Nanobody variants against damage-inducible protein DinB

Target, DinB from Pseudomonadota: MLLSQFQYKQWSDQRMLNAIQQIDQGKFAEQYAFICQQLNHMLIIEDLFRARLKQQKQPHPKTNSEIVPDFKQLALRLTHSDEDYLDYVQQIQCQQLEQFIDFTFTDQQKGSMQIQEILFHIINHGSYHRGSIARALDQAGVTHPADSYTMFLHVTQHQRREGLAG

Starting nanobody: QVQLQESGGGLVQPGGSLRLSCAASGFTKNSNIMSWVRQAPGEGREWVSFINSGGTFTYYADSVKGRFTIARDNVKNTLYLLMDSLKSDDTAVYYCAKFEQRPSYGQTEYWGQGTQVTVSS

In silico complex, binder last:
């Protein structure tokens, strides 16, 4: 289940990144800047929770940054992050999923979440911000890609429908 | 331990084609995102293209989009850049690079020695 969900996230992120590359940045500078800000925020959240899952030093002081990296850097980082999370979910044992991770949010409030809740948050958070990016793509004259888990299964799991005859 | 060796550069006329190769060894992780980066004389480095570990996502700089194709062969551990419709502005040293994002330490960079591409009539 988790592996399929993160495969979906990678699939959807890649389709979104391809669409963003089609934007006329000179004509649609405001939409492009918004999209890069949204990507940066997504990535900071993914970095923060990956560090929490791995009990590593907090990599960012806040959930946004004043300087937004250029699209090439954001695309590279998102490509890395999707692969890192896929590797993590491939290696985790089922019995670990209910273990709690205690941490401090960037606003100094205390947090405690199960590993499975953190992993769901990454999927859900990604879908939320891809929705905002999809609207900005439409405003920039680029048709946003279909982004649903049902579409992902439909195009990647043809074998599930082959047994429905009769 | 990571070693990157480029080849395939040379002198070509405008409109010509080249295929660059990068032999890679010493990889220790499943995630192995690879890039082509170029540097023209007196200029900074430009990311030309990158490709994810599975080859399912590629990025191209606007300056080369539609003309260059990145590919990889994970059995041979070889990265390729097919360059078509070459322009004088493509003249540069081309580097094969591997970049690793680390949660706590920033990026780790591995670079080849580079291969010269010269586009001149």
């Amino acid at each position: 289940m988790l592996l399929s969900q993160f495969q979906y996230k990678q699939w959807s992120d890649q389709r979104m990144l391809n669409a963003i590359q089609q934007i006329d940045q000179g004509k649609f500078a405001e939409q492009y800047a918004f999209i890069c800000q949204q990507l940066n925020h997504m990535l900071i959240i993914e970095d923060l929770f990956r560090a929490r899952l791995k009990q590593q030093k907090q990599p960012h002081p806040k959930t946004n940054s004043e300087i937004v990296p250029d699209f090439k850097q954001l695309a590279l980082r998102l490509t890395h992050s999707d692969e890192d999370y896929l590797d993590y979910v491939q290696q985790i044992q089922c019995q670990q999923l209910e273990q709690f991770i205690d941490f401090t949010f960037t606003d100094q409030q205390k947090g405690s979440m199960q590993i499975q809740e953190i992993l769901f948050h990454i999927i859900n958070h990604g879908s939320y911000h891809r929705g905002s990016i999809a609207r900005a793509l439409d405003q920039a004259g680029v048709t946003h890609p279909a982004d649903s888990y049902t579409m992902f299964l439909h195009v990647t799991q043809h074998q599930r429908r082959e047994g429905l005859a009769g | 331990q990571v070693q990157l060796q480029e080849s395939g550069g040379g002198l070509v006329q405008p409109g010509g084609s080249l295929r660059l190769s990068c032999a890679a060894s010493g990889f220790t992780k499943n995630s192995n995102i690879m890039s082509w980066v170029r540097q023209a004389p007196g200029e900074g480095r430009e990311w030309v293209s990158f490709i994810n570990s599975g080859g399912t996502f590629t990025y191209y700089a606007d300056s080369v989009k539609g003309r260059f194709t990145i590919a990889r062969d994970n059995v041979k551990n070889t990265l390729y850049l097919l360059m078509d419709s070459l322009k004088s502005d493509d003249t540069a040293v081309y580097y094969c690079a591997k970049f690793e994002q680390r949660p706590s330490y920033g990026q780790t960079e591995y670079w080849g020695q580079g291969t010269q591409v010269t586009v001149s009539s």

The site is a helical surface. Binder Ile33, Trp47, Phe50 and Tyr59 line the stretch from target Phe71 to Glu83, binder Ser53 hydrogen-bonds to target Glu83, and binder Phe57 covers target Gln14, Leu17 and Asn18. All structures and binding outcomes here come from computation, not measurement. Numbering is sequential along each chain, and residues not marked as the target's are the binder's.

1. Computed against the starting design, F99W is flat for binding. Phe99 in CDR3 only grazes target His80, whereas the larger tryptophan reaches target Leu76. That contact brings no evident benefit, and the start remains the incumbent.

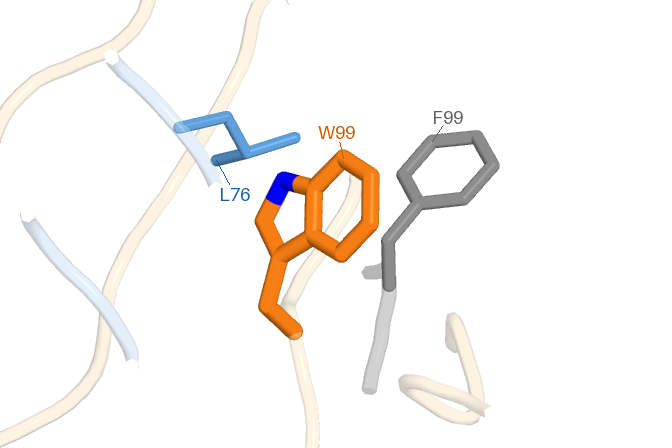
F99W beside target Leu76, with the old side chain gray, the new one orange and the target blue. Here and below, any dashes link polar atoms that lie close in one sampled model; a bond that most other predictions lack is treated as absent in the text.

2. The predicted binding call for Y59F is a gain. Without its hydroxyl, this CDR2 ring keeps target Phe71 and Lys72 and adds target Gln21 and Ala75. A plain ring probably settles better into this largely nonpolar patch. The mutant becomes the incumbent.

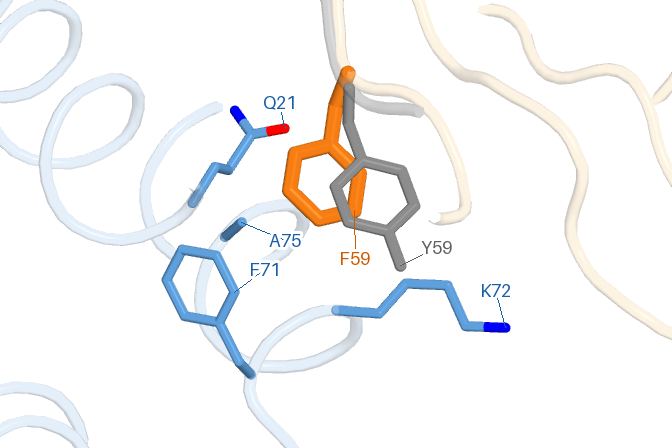
Y59F with target Gln21, Phe71, Lys72 and Ala75.

3. F59E is predicted to bind far more loosely than the incumbent. Glutamate hydrogen-bonds to target Gln21 but gives up target Phe71 and Ala75. The pose shifts, and Ser53 loses its backbone bond to target Glu83. New polar contacts apparently cannot replace the ring's packing.

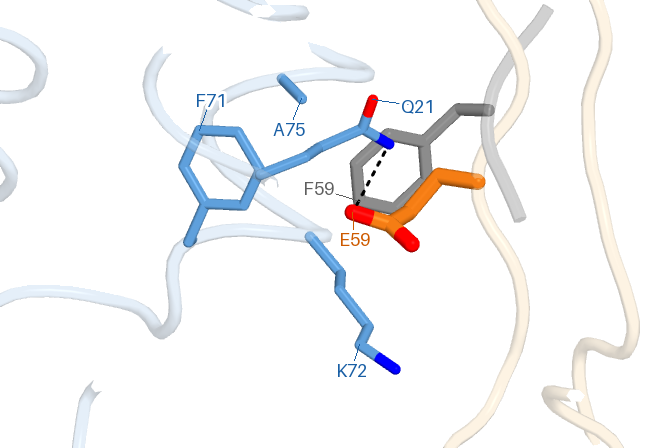
F59E with target Gln21, Phe71, Lys72 and Ala75.

4. Given N30S+F59Y+Q101R+Q107V, modelled binding drops sharply. Arg101 forms salt bridges with target Glu83, Asp84 and Asp87, and Val107 meets target His80. However, position 30 in CDR1 loses its hydrogen bond to target Asp87, and Tyr59 undoes the earlier packing gain. The reversion probably contributes, but its share is unknown.

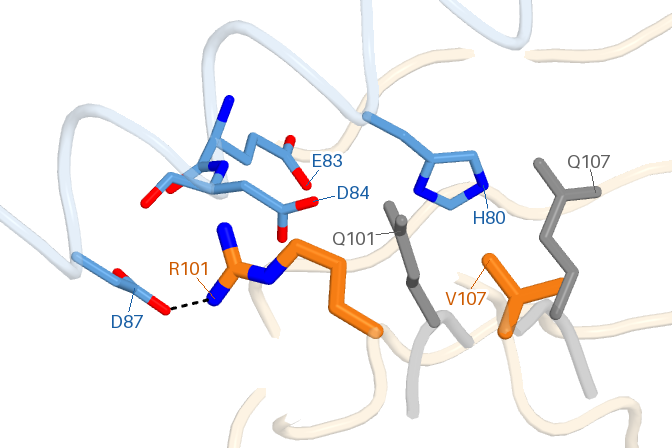
Q101R+Q107V with target His80, Glu83, Asp84 and Asp87, the old binder laid onto the new pose.

5. K29F+N52S+F99W+S104D looks like an improvement in predicted binding. Trp99 now lies against target Leu76, Arg77 and His80, and the unchanged Tyr105 engages target Asp47 and Ala51. Phe29 and Asp104 make no lasting contact, and Ser52 only brushes the surface. Since F99W alone is flat, the other changes may help seat CDR3, though none can be singled out. All four enter the incumbent.

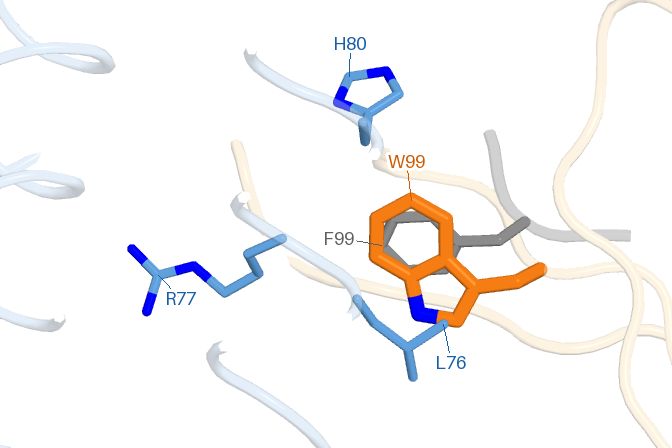
F99W with target Leu76, Arg77 and His80.

6. Computed against the incumbent, F59Y+W99Y+Q101R+Q107F is strongly negative for binding. Tyr99 retains only target Leu76, although Phe107 covers the patch that tryptophan held. Arg101 pairs with target Asp84 but sits near the like-charged target Arg50, and Tyr105 leaves target Asp47 and Ala51. These changes or the restored hydroxyl at 59 could be responsible.

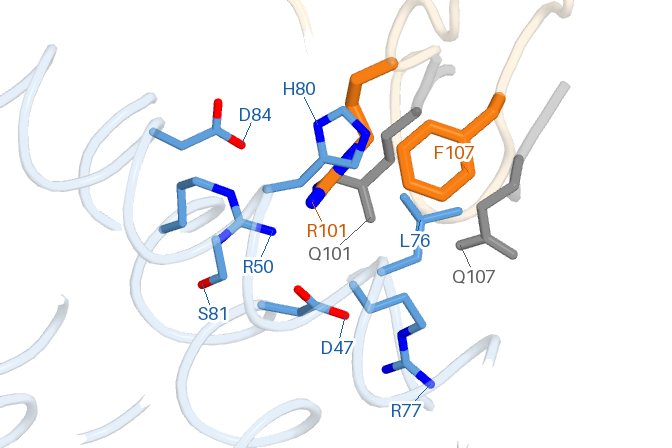
Q101R+Q107F with target Arg50, Leu76, Arg77, His80 and Asp84.

7. The predicted binding call for G54N is a gain. Like glycine, asparagine at this CDR2 position only skims target Glu83, so its own contacts do not explain the result. The effect may be indirect: Phe59 trades target Lys72 for target Leu17, the Tyr60 backbone bonds to target Gln21, and Phe57 leaves target Asn18. Asn54 is carried forward.

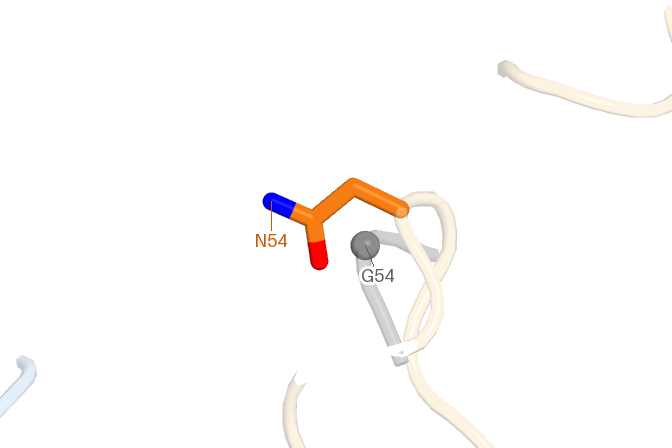
G54N, with no target residue near enough to draw.

8. F50W is expected to bind far more loosely than the incumbent. Both rings rest on target Ala75, Leu76 and Thr79, so the contacts offer no clear cause. The bulkier indole may strain a space that already fits phenylalanine.

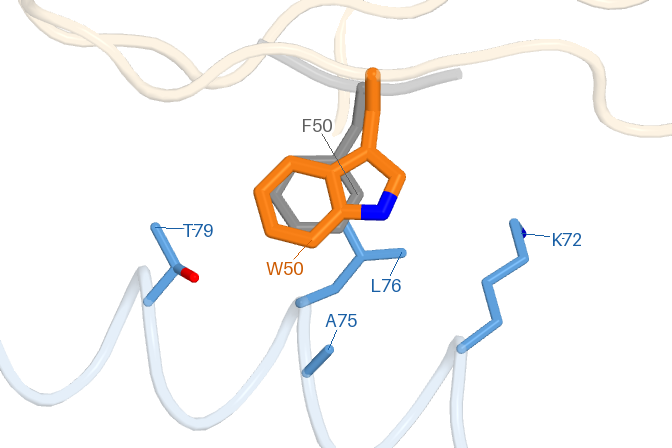
F50W with target Lys72, Ala75, Leu76 and Thr79.

9. Given Y105V, modelled binding drops. Tyr105 in CDR3 nestles among target Asp47, Ala51, Gln56 and Pro59, hydrogen-bonding to the backbone of that alanine and to the glutamine. Valine, probably too short, holds none of these, and Gln101 loses its hydrogen bonds to target Arg50 and His80.

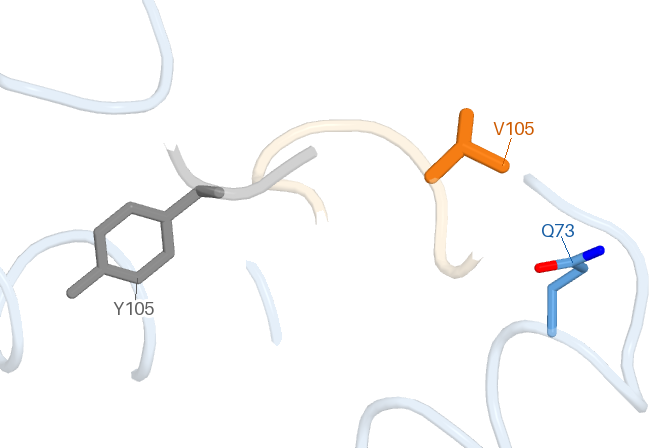
Y105V with target Gln73, the old binder laid onto the new pose.

10. F50Y+S53W+F57S+Y105D looks like a large step backward in the prediction. No reliable pose emerges, so the new contacts cannot be described. The mutations alter three aromatic contacts and the serine bonded to target Glu83, plausibly disturbing too much of the interface at once.

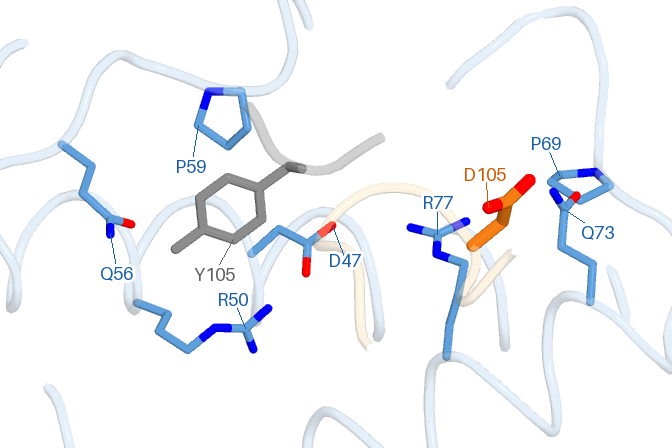
Y105D laid onto the earlier pose, near target Asp47, Arg50, Gln56 and Pro59.

11. Computed against the incumbent, Y105R is negative for binding. Arginine reaches target Pro59 and His60 and bonds to the proline's backbone, but abandons target Asp47, Ala51 and Gln56. Gln101 again loses its hydrogen bonds, suggesting that tyrosine also helps position the rest of the loop.

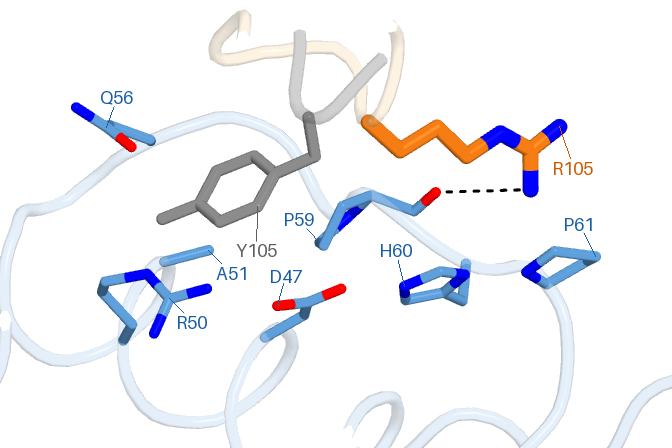
Y105R with target Asp47, Ala51, Gln56, Pro59 and His60.

12. The predicted binding call for S52G is no change. Either residue makes only glancing contact with target Thr79 and Glu83, so the serine hydroxyl seems dispensable. The incumbent keeps Ser52.

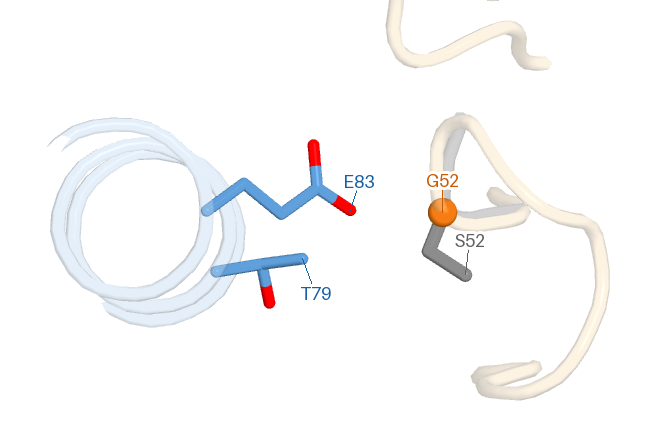
S52G with target Thr79 and Glu83.

13. I33D+F57L+F59Y+Q101R is predicted to bind far more loosely than the incumbent, and its placement is uncertain. Aspartate puts a charge where Ile33 lay against target Thr79 and His80, while both rings bordering target Leu17 change and the hydrogen-bonding Gln101 is replaced. Their separate costs are unknown.

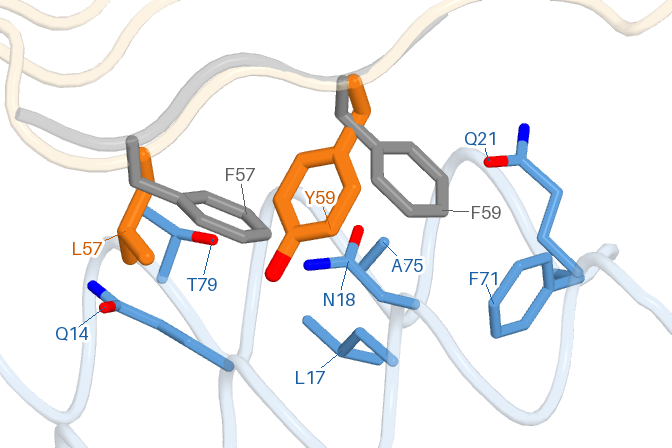
F57L+F59Y laid onto the earlier pose, near target Gln14, Leu17, Gln21 and Phe71.

14. Given F57V, modelled binding drops steeply. Valine keeps target Gln14 and picks up target Thr79 but no longer reaches target Leu17. A short, branched side chain probably cannot cover the nonpolar surface that the CDR2 ring buries.

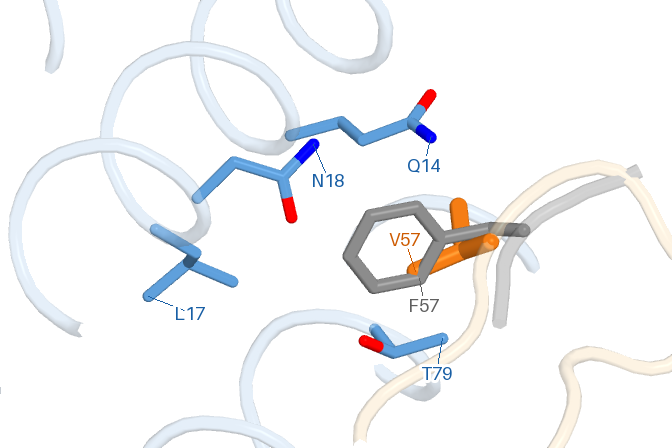
F57V with target Gln14, Leu17, Asn18 and Thr79.

15. S52G+N54L+Q101R+Y105F looks like a large step backward in predicted binding. The pose shifts, Leu54 meets target Gln10, and Phe105 lies on target Arg77, away from tyrosine's site. Arg101 lacks glutamine's hydrogen bonds, and Phe50 and Phe59 each lose some packing. S52G alone is neutral, which points toward the other mutations or their combination.

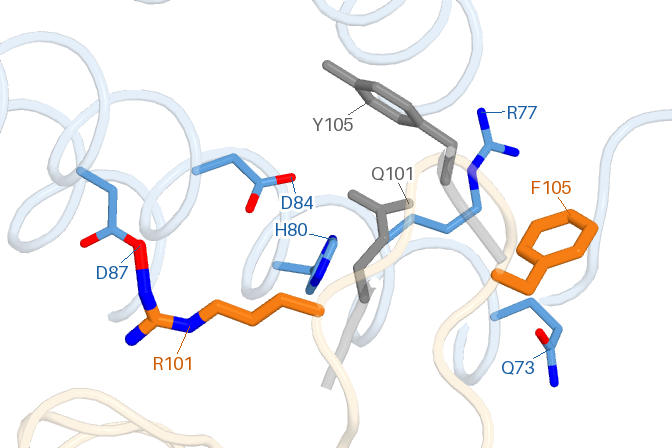
Q101R+Y105F with target Gln73, Arg77, His80 and Asp84, the old binder laid onto the new pose.

16. Computed against the incumbent, Y105D is strongly negative for binding. Aspartate gains a salt bridge to target Arg77 but forfeits tyrosine's contacts and approaches target Asp47. Repulsion between these acids may explain why it fares worse than valine or arginine.

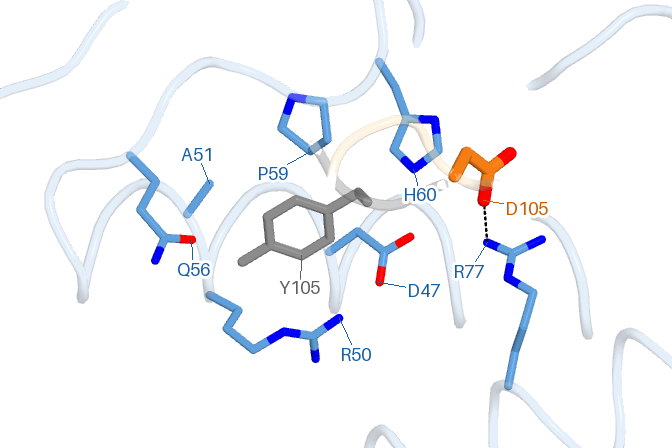
Y105D with target Asp47, Ala51, Gln56, His60 and Arg77.

17. The predicted binding call for S52L is a large loss, with no dependable pose. Serine and glycine both fit beside target Thr79 and Glu83, as does the original asparagine, so leucine's greater, nonpolar bulk may crowd this spot.

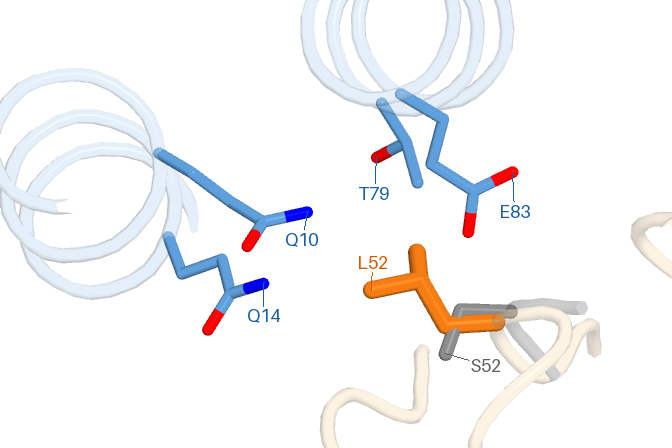
S52L with target Gln10, Gln14, Thr79 and Glu83.

The best design is mutant 7, which carries K29F+N52S+G54N+Y59F+F99W+S104D. It has a confidently modelled interface and is predicted to bind far better than the start.

Its sequence: QVQLQESGGGLVQPGGSLRLSCAASGFTFNSNIMSWVRQAPGEGREWVSFISSNGTFTFYADSVKGRFTIARDNVKNTLYLLMDSLKSDDTAVYYCAKWEQRPDYGQTEYWGQGTQVTVSS

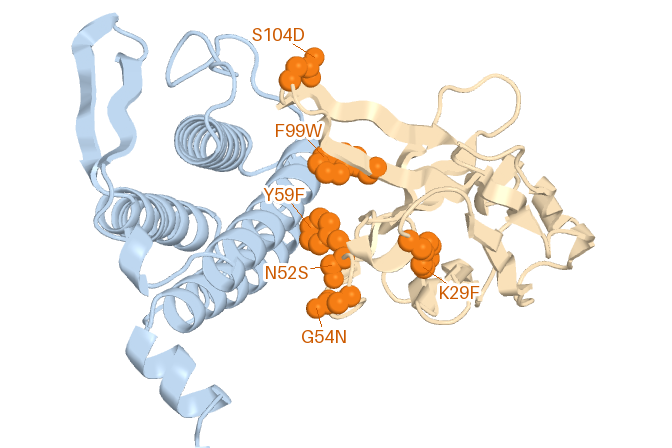
The final complex, with the target pale blue, the binder pale orange and side chains that differ from the start as orange spheres.

The predictions favor closely fitted aromatic rings against the target's helices: Phe50 on target Ala75, Leu76 and Thr79, Phe57 on target Gln14 and Leu17, and Phe59 among target Leu17, Gln21, Phe71 and Ala75. In CDR3 they favor Tyr105, which both packs and hydrogen-bonds around target Ala51 and Gln56. They also prefer a small residue at 52 and asparagine over glycine at 54.

Trp99 covers target Leu76, Arg77 and His80, but accompanies a gain only in combination. Nonpolar Ile33 and the hydrogen-bonding Ser53 and Gln101 support the interface, though none is varied alone.

The predictions argue against tryptophan at 50, leucine at 52, valine at 57, a hydroxyl or acid at 59, and replacing Tyr105, especially with an acid. Every mutant with Arg101 fares poorly, always alongside other mutations, and no new salt bridge makes up for the packing and hydrogen bonds lost with it.